# Reading a minibinder interface with the copper chaperone PCu(A)C

The target is the copper chaperone PCu(A)C from Nitriliruptoria, possibly a single domain of it. Its site combines several strands and their loops with a helix near the C-terminus and a stretch near the N-terminus.

Target sequence: MPRDERRASILGVVRTPPPRLRLAALLGALALSACAGGNGDPELEISPAQAAEPAAGSSQVVVEITNGGTADDTLQRADTDAAAGVEVHLTEVEDGRASMTLQDEVDIPAGETVRFRPGGLHLMLVVPDATVTEGGTFDLTLHFERSGEVTIPVEVVSMLDLAENAFDEDGTTAGTDG

The binder has 77 residues and meets the target with three helices and a short strand.

Starting sequence: MTFQEELERDLDKYAKALVENGIKDEEKMRKLVLQFLEMYYAGKGVPEILDEDFEFYFKTFLRFYKKQEKLYKEAHN

Every structure and outcome here is a prediction, and none rests on a binding measurement. Each mutant is compared with the parent sequence, the best design up to that point. Changes always refer to the binder, and target residues are marked as such.

## The second helix and the strand

Q: Is Lys28Gly + Phe36Arg + Glu38Asp + Leu50Glu worth pursuing for binding?

A: No, it is predicted to bind far worse. In the parent sequence, Phe36 rests on target Met159, Glu38 hydrogen-bonds to target Gln60 and Thr91, and Leu50 lies against target Arg97. The mutant has no reliable docked position, so the blame cannot be divided.

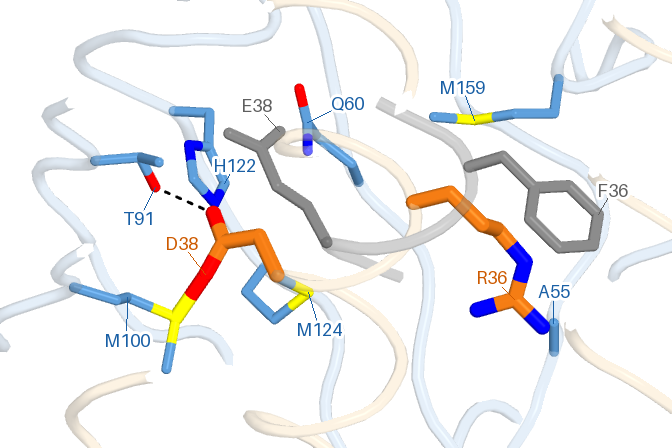
Glu38Asp and Phe36Arg near target Gln60, Thr91 and Met159, with old side chains gray, new ones orange and target residues blue. Throughout, dashed lines are the polar contacts of just the one model drawn; some don't hold up in repeat predictions, and the text doesn't count them.

Q: Would Met39Arg + Glu48Lys be a gain or a loss?

A: A large predicted loss, with no dependable placement. Met39 lies among target Ala52, Pro54, Ala55, Gln60 and Met159, where a bulky charge may fit poorly. Reversing the charge of Glu48 would also forfeit its salt bridge to target Arg97. Either change could be responsible.

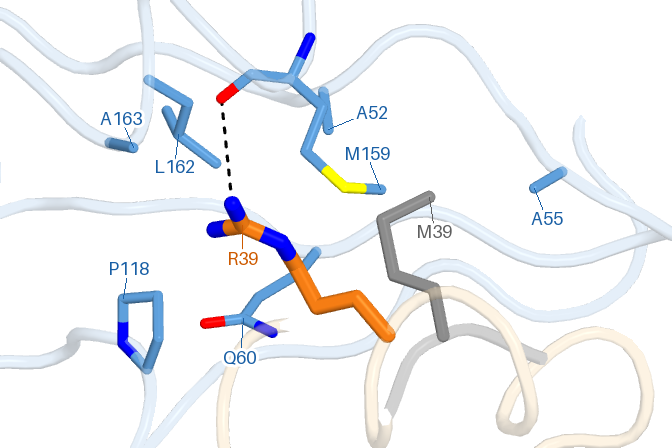
Met39Arg among target Ala52, Ala55, Gln60 and Met159.

Q: How does Thr2Ser + Glu38Lys alter the interaction?

A: The computed interaction is diminished, and the docking becomes uncertain. Thr2 has no lasting contact with the target, so suspicion falls on the lysine replacing Glu38 opposite target Gln60 and Thr91.

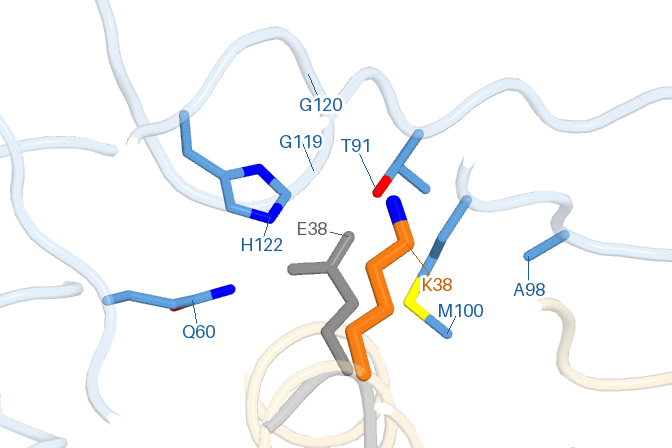
Glu38Lys, laid onto the earlier design's pose, beside target Gln60, Thr91 and Met100.

## Around target Leu160

Q: Would Leu18His + Glu20Asp make a stronger or a weaker candidate?

A: Neither; it is predicted to be equivalent. On the first helix, histidine only grazes target Leu160, which leucine covered, and position 20 has no steady contact either way. The binder shifts and Glu38 loses its hydrogen bond to target Gln60, at no apparent cost.

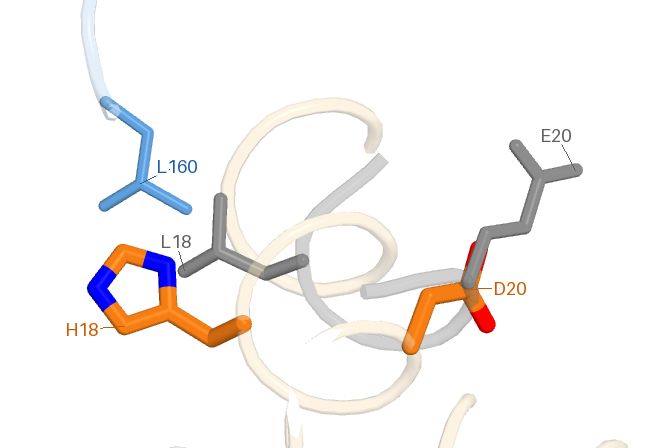
Leu18His and Glu20Asp with target Leu160.

Q: Is Ile23Tyr worth pursuing?

A: Not for binding, which is predicted to stay about the same. This loop residue trades nonpolar contact with target Leu160 for a hydrogen bond to target Glu164, apparently an even exchange.

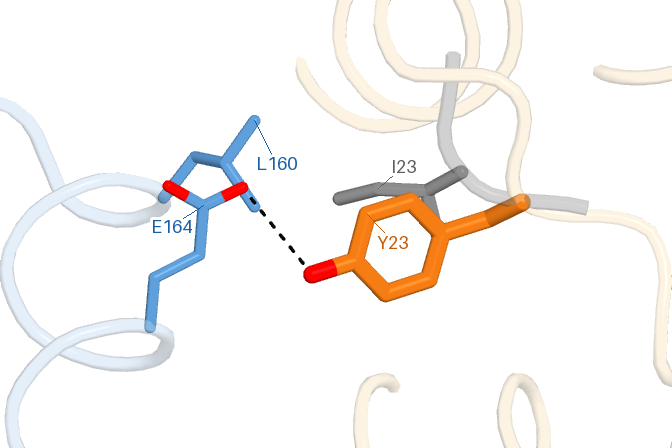
Ile23Tyr beside target Leu160 and Glu164.

Q: Would Leu32Ile be a gain or a loss?

A: Neither one, as modelled. Leucine on the second helix meets target Leu160 and Phe167, whereas isoleucine, branching nearer the backbone, only brushes them. The binder shifts, and a new contact between Met39 and target Met124 may compensate. The starting design remains the parent sequence.

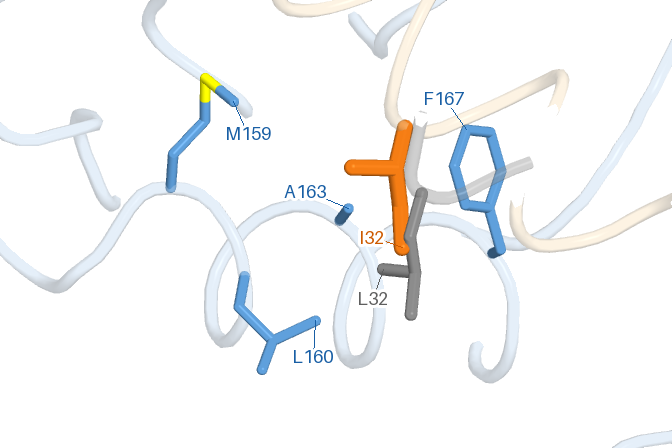
Leu32Ile near target Leu160, Ala163 and Phe167.

## The loop and the helix before it

Q: How does Pro47Met alter the interaction?

A: The predicted interaction is enhanced. This loop position keeps its backbone hydrogen bond to target Met100, and the longer, flexible side chain now lies against target His89, Met100 and Thr101. That added packing plausibly outweighs the contact Ile49 loses with target Met100. This mutant becomes the parent sequence.

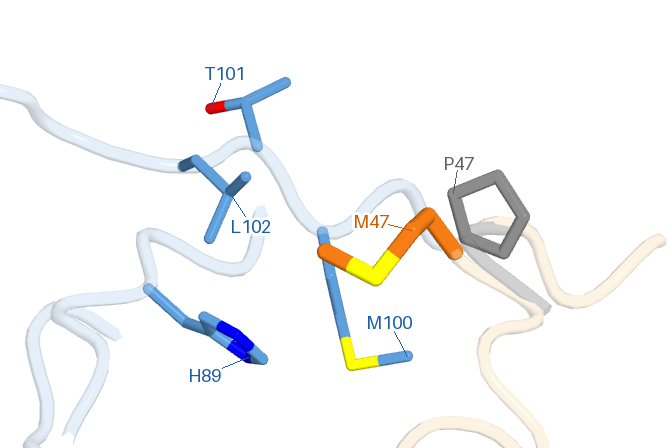
Pro47Met with target His89, Met100 and Thr101.

Q: Would Lys31Val + Phe36Val be a stronger or a weaker candidate?

A: Neither; the two designs compute as about equal. The valines keep the second helix in contact with target Phe167 and Met159, respectively, while nearby contacts rearrange. Position 36 seems able to manage without an aromatic ring.

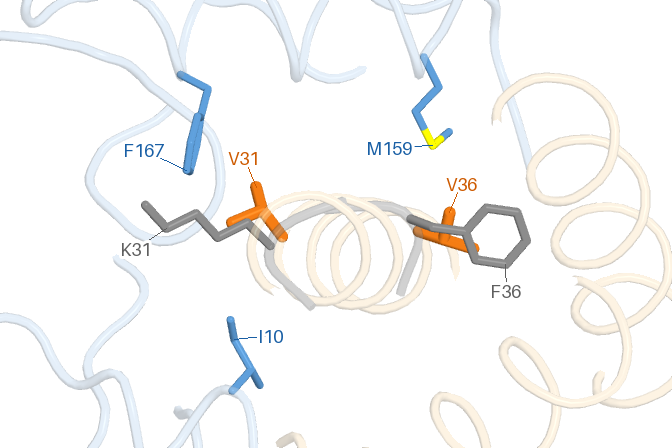
Lys31Val and Phe36Val near target Met159 and Phe167, with the old binder laid onto the new pose.

Q: Is Glu38Arg worth pursuing?

A: No, it is expected to bind far worse, and no trustworthy complex emerges. Glutamate fits against target Gln60, Thr91 and Met100. Since this change stands alone and echoes the lysine mutant, we can infer that a long, positive side chain suits this spot poorly.

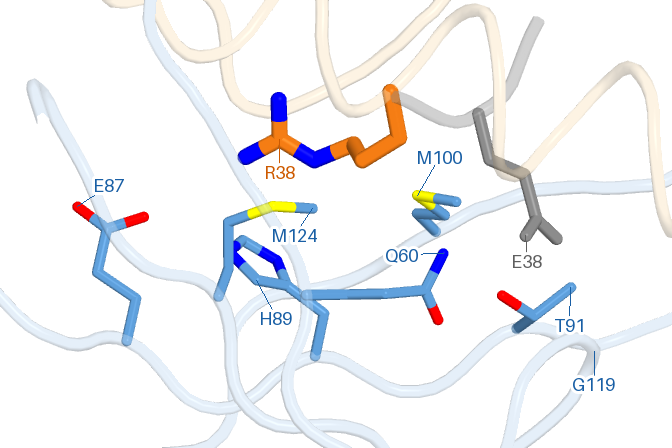
Glu38Arg near target Gln60, His89, Thr91 and Met100.

## The first and second helices

Q: Would Asn21Lys be a gain or a loss?

A: A predicted gain. Lysine preserves the first helix's contact with target Leu160 and adds salt bridges to target Asp161 and Glu164. A hydrocarbon stem with a positive tip seems well matched to a leucine bordered by acids. The change is carried forward.

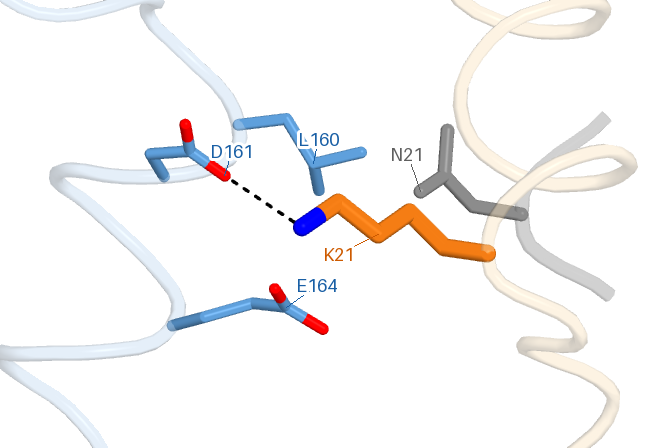
Asn21Lys beside target Leu160, Asp161 and Glu164.

Q: What does Asp12Lys + Lys31Phe + Gln35Val + Met39Gln do to the interaction?

A: It greatly enhances the modelled interaction. Where Lys31 met only target Phe167, phenylalanine also covers target Pro118, Ala163 and Ala166. Val35 gives up a hydrogen bond to the backbone of target Met159 and sits against target Pro118 and Ala163. Gln39 replaces much of methionine's packing with hydrogen bonds to the backbone of target Glu53, Ser58 and Gln60. Position 12 has no steady contact, while the unchanged Lys28 gains a salt bridge to target Asp168.

Nonpolar groups now cover a nonpolar patch and an amide pairs with backbone, which probably explains the gain, though no single change can claim it. All four enter the parent sequence.

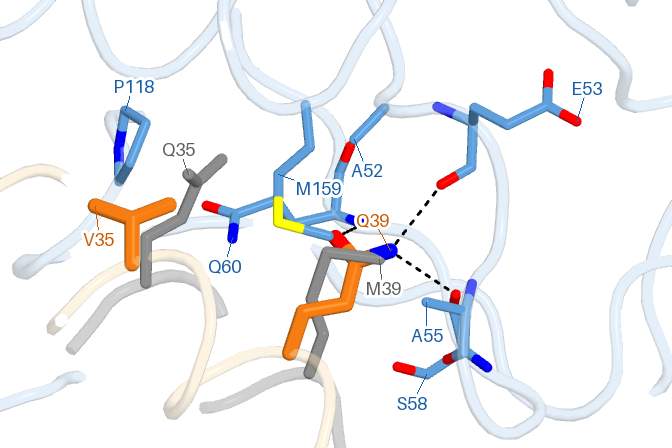
Met39Gln and Gln35Val with target Glu53, Ser58, Gln60, Pro118 and Met159.

Q: Would Leu18Val + Tyr40Phe be a stronger or a weaker candidate?

A: Stronger, the prediction suggests. Position 18 still touches target Leu160 and position 40 still touches target Ala56, so the local contacts do not explain it. Farther off, Glu27 gains a salt bridge to target Arg15, and Arg30 and Glu55 gain contacts with target Ala8 and Ser9, although some other packing is lost. Both changes are kept.

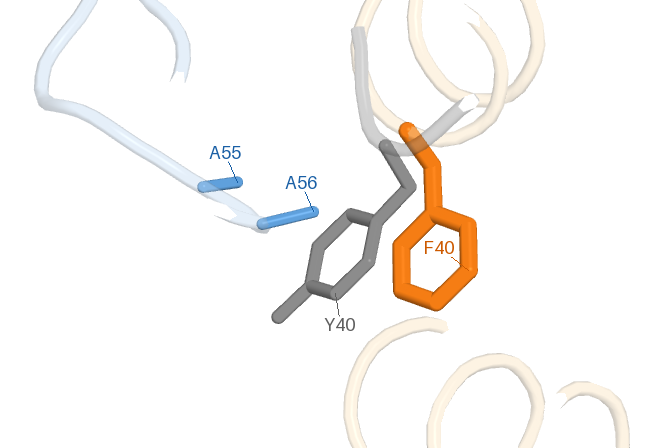
Tyr40Phe beside target Ala55 and Ala56.

## The strand and its flanking helices

Q: Is Leu50Ser worth pursuing?

A: Not for binding; the prediction is essentially unchanged. Leucine on the strand leans on target Arg97, which serine scarcely reaches. That packing appears dispensable, perhaps because neighbouring backbone hydrogen bonds hold the strand. The parent sequence keeps leucine.

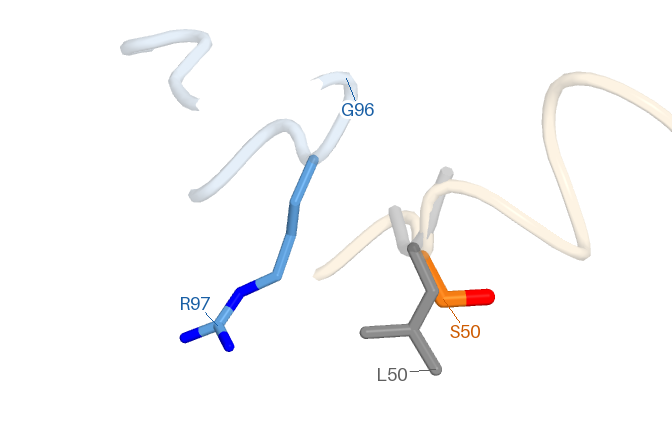
Leu50Ser near target Gly96 and Arg97.

Q: Would Glu38Thr be a gain or a loss?

A: Neither one is predicted. Threonine retains contact with target Met100 but loses glutamate's hydrogen bonds to target Gln60, Thr91 and Gly119. Meanwhile, Gln39 and the backbone of Val35 make new contacts with target Gln60. Glutamate's bonds thus seem replaceable, suggesting that lysine and arginine suffer from their own charge or length. Glu38 stays.

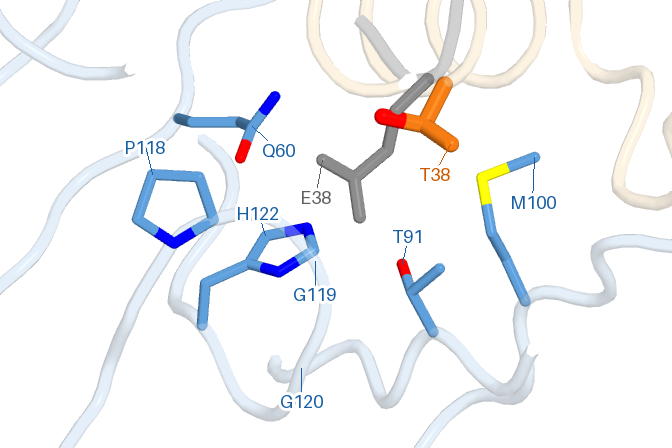
Glu38Thr among target Gln60, Thr91, Met100 and Gly119.

Q: How does Arg30Glu + Val35Trp alter the interaction?

A: The computed interaction is sharply diminished. Glu30 loses arginine's hold on target Ala8 and Val13. Tryptophan touches more of the target than valine and hydrogen-bonds to target Gln60, but Glu38 loses its own bond there and Phe31 leaves target Pro118. The large ring may crowd its neighbours, though the two changes cannot be separated.

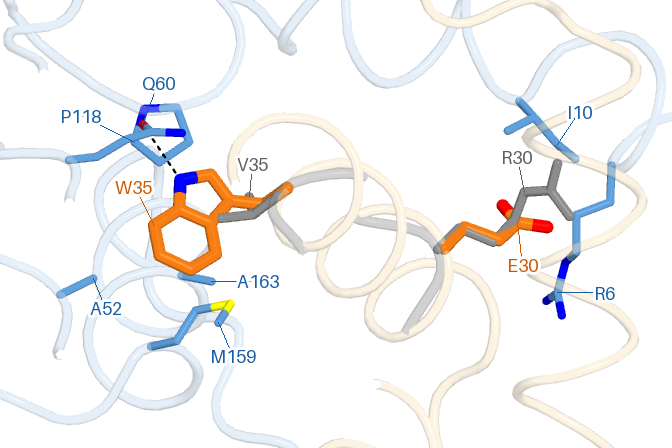
Val35Trp and Arg30Glu with target Arg6, Ile10, Gln60 and Pro118.

Q: Would Lys28Arg be a stronger or a weaker candidate?

A: Neither; its predicted binding is equivalent. Arginine keeps the salt bridges to target Glu164 and Asp168 and the contact with target Phe167, so either positive side chain seems to serve. Lysine remains.

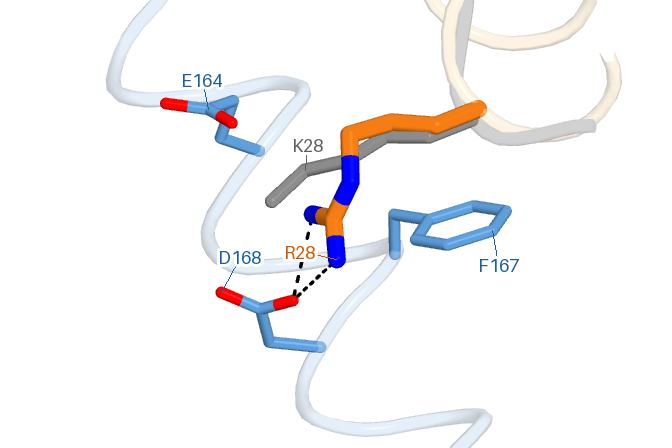
Lys28Arg beside target Glu164, Phe167 and Asp168.

Q: Is Gly43Met + Glu48Lys + Leu50Ile + Phe54His worth pursuing?

A: No, it is predicted to bind far worse. Met43 reaches target Gly57, Val126 and Val127, but Lys48 loses the salt bridge to target Arg97, and Ile50 hardly meets that residue. On the third helix, His54 gives up phenylalanine's contacts with target Ile10 and Val13. Charge reversal and lost nonpolar packing are plausible causes, neither tested alone.

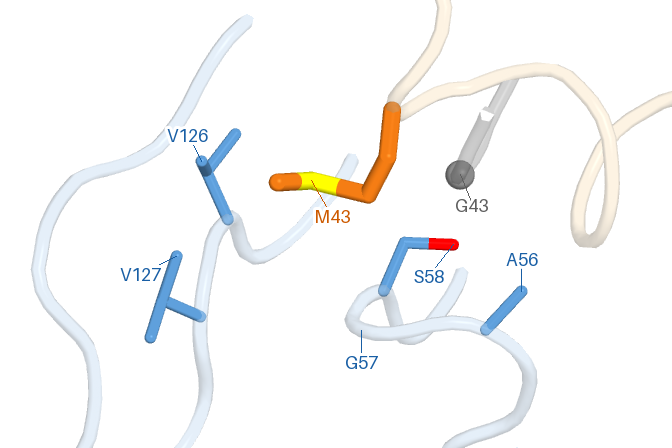
Gly43Met near target Gly57, Val126 and Val127.

## The whole interface

The best design carries Asp12Lys + Leu18Val + Asn21Lys + Lys31Phe + Gln35Val + Met39Gln + Tyr40Phe + Pro47Met. It is predicted to bind far better than the start, with a confidently modelled interface.

Final sequence: MTFQEELERDLKKYAKAVVEKGIKDEEKMRFLVLVFLEQFYAGKGVMEILDEDFEFYFKTFLRFYKKQEKLYKEAHN

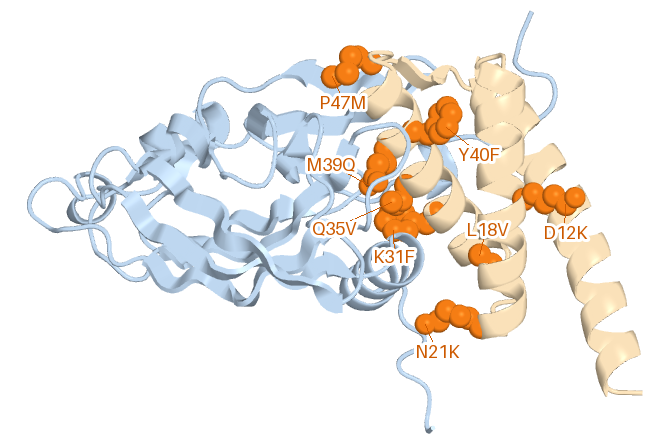
The final complex, with the target pale blue, the binder pale orange and side chains that differ from the start as orange spheres.

The predictions favor a second helix that covers the nonpolar patch around target Pro118, Ala163 and Phe167 with aromatic Phe31 and compact Val35, while Gln39 offers an amide to the target's backbone. These three are supported as a group. Single changes support lysine at binder position 21, facing the acids of the target's helix, and methionine at 47, against target His89 and Met100. Binder position 28 accepts lysine or arginine.

The favored design also pairs the backbone of binder positions 47, 49 and 51 with target Met100, Ala98 and Gly96, and keeps Glu48 beside target Arg97. Arg30 and Phe54 hold the target's N-terminal stretch.

The clearest thing to avoid is a long, positive side chain at binder position 38, where glutamate or threonine serves. Arginine at 36 or 39, tryptophan at 35, histidine at 54 and charge reversals at 30 or 48 also look unfavorable, although each is seen only alongside other changes.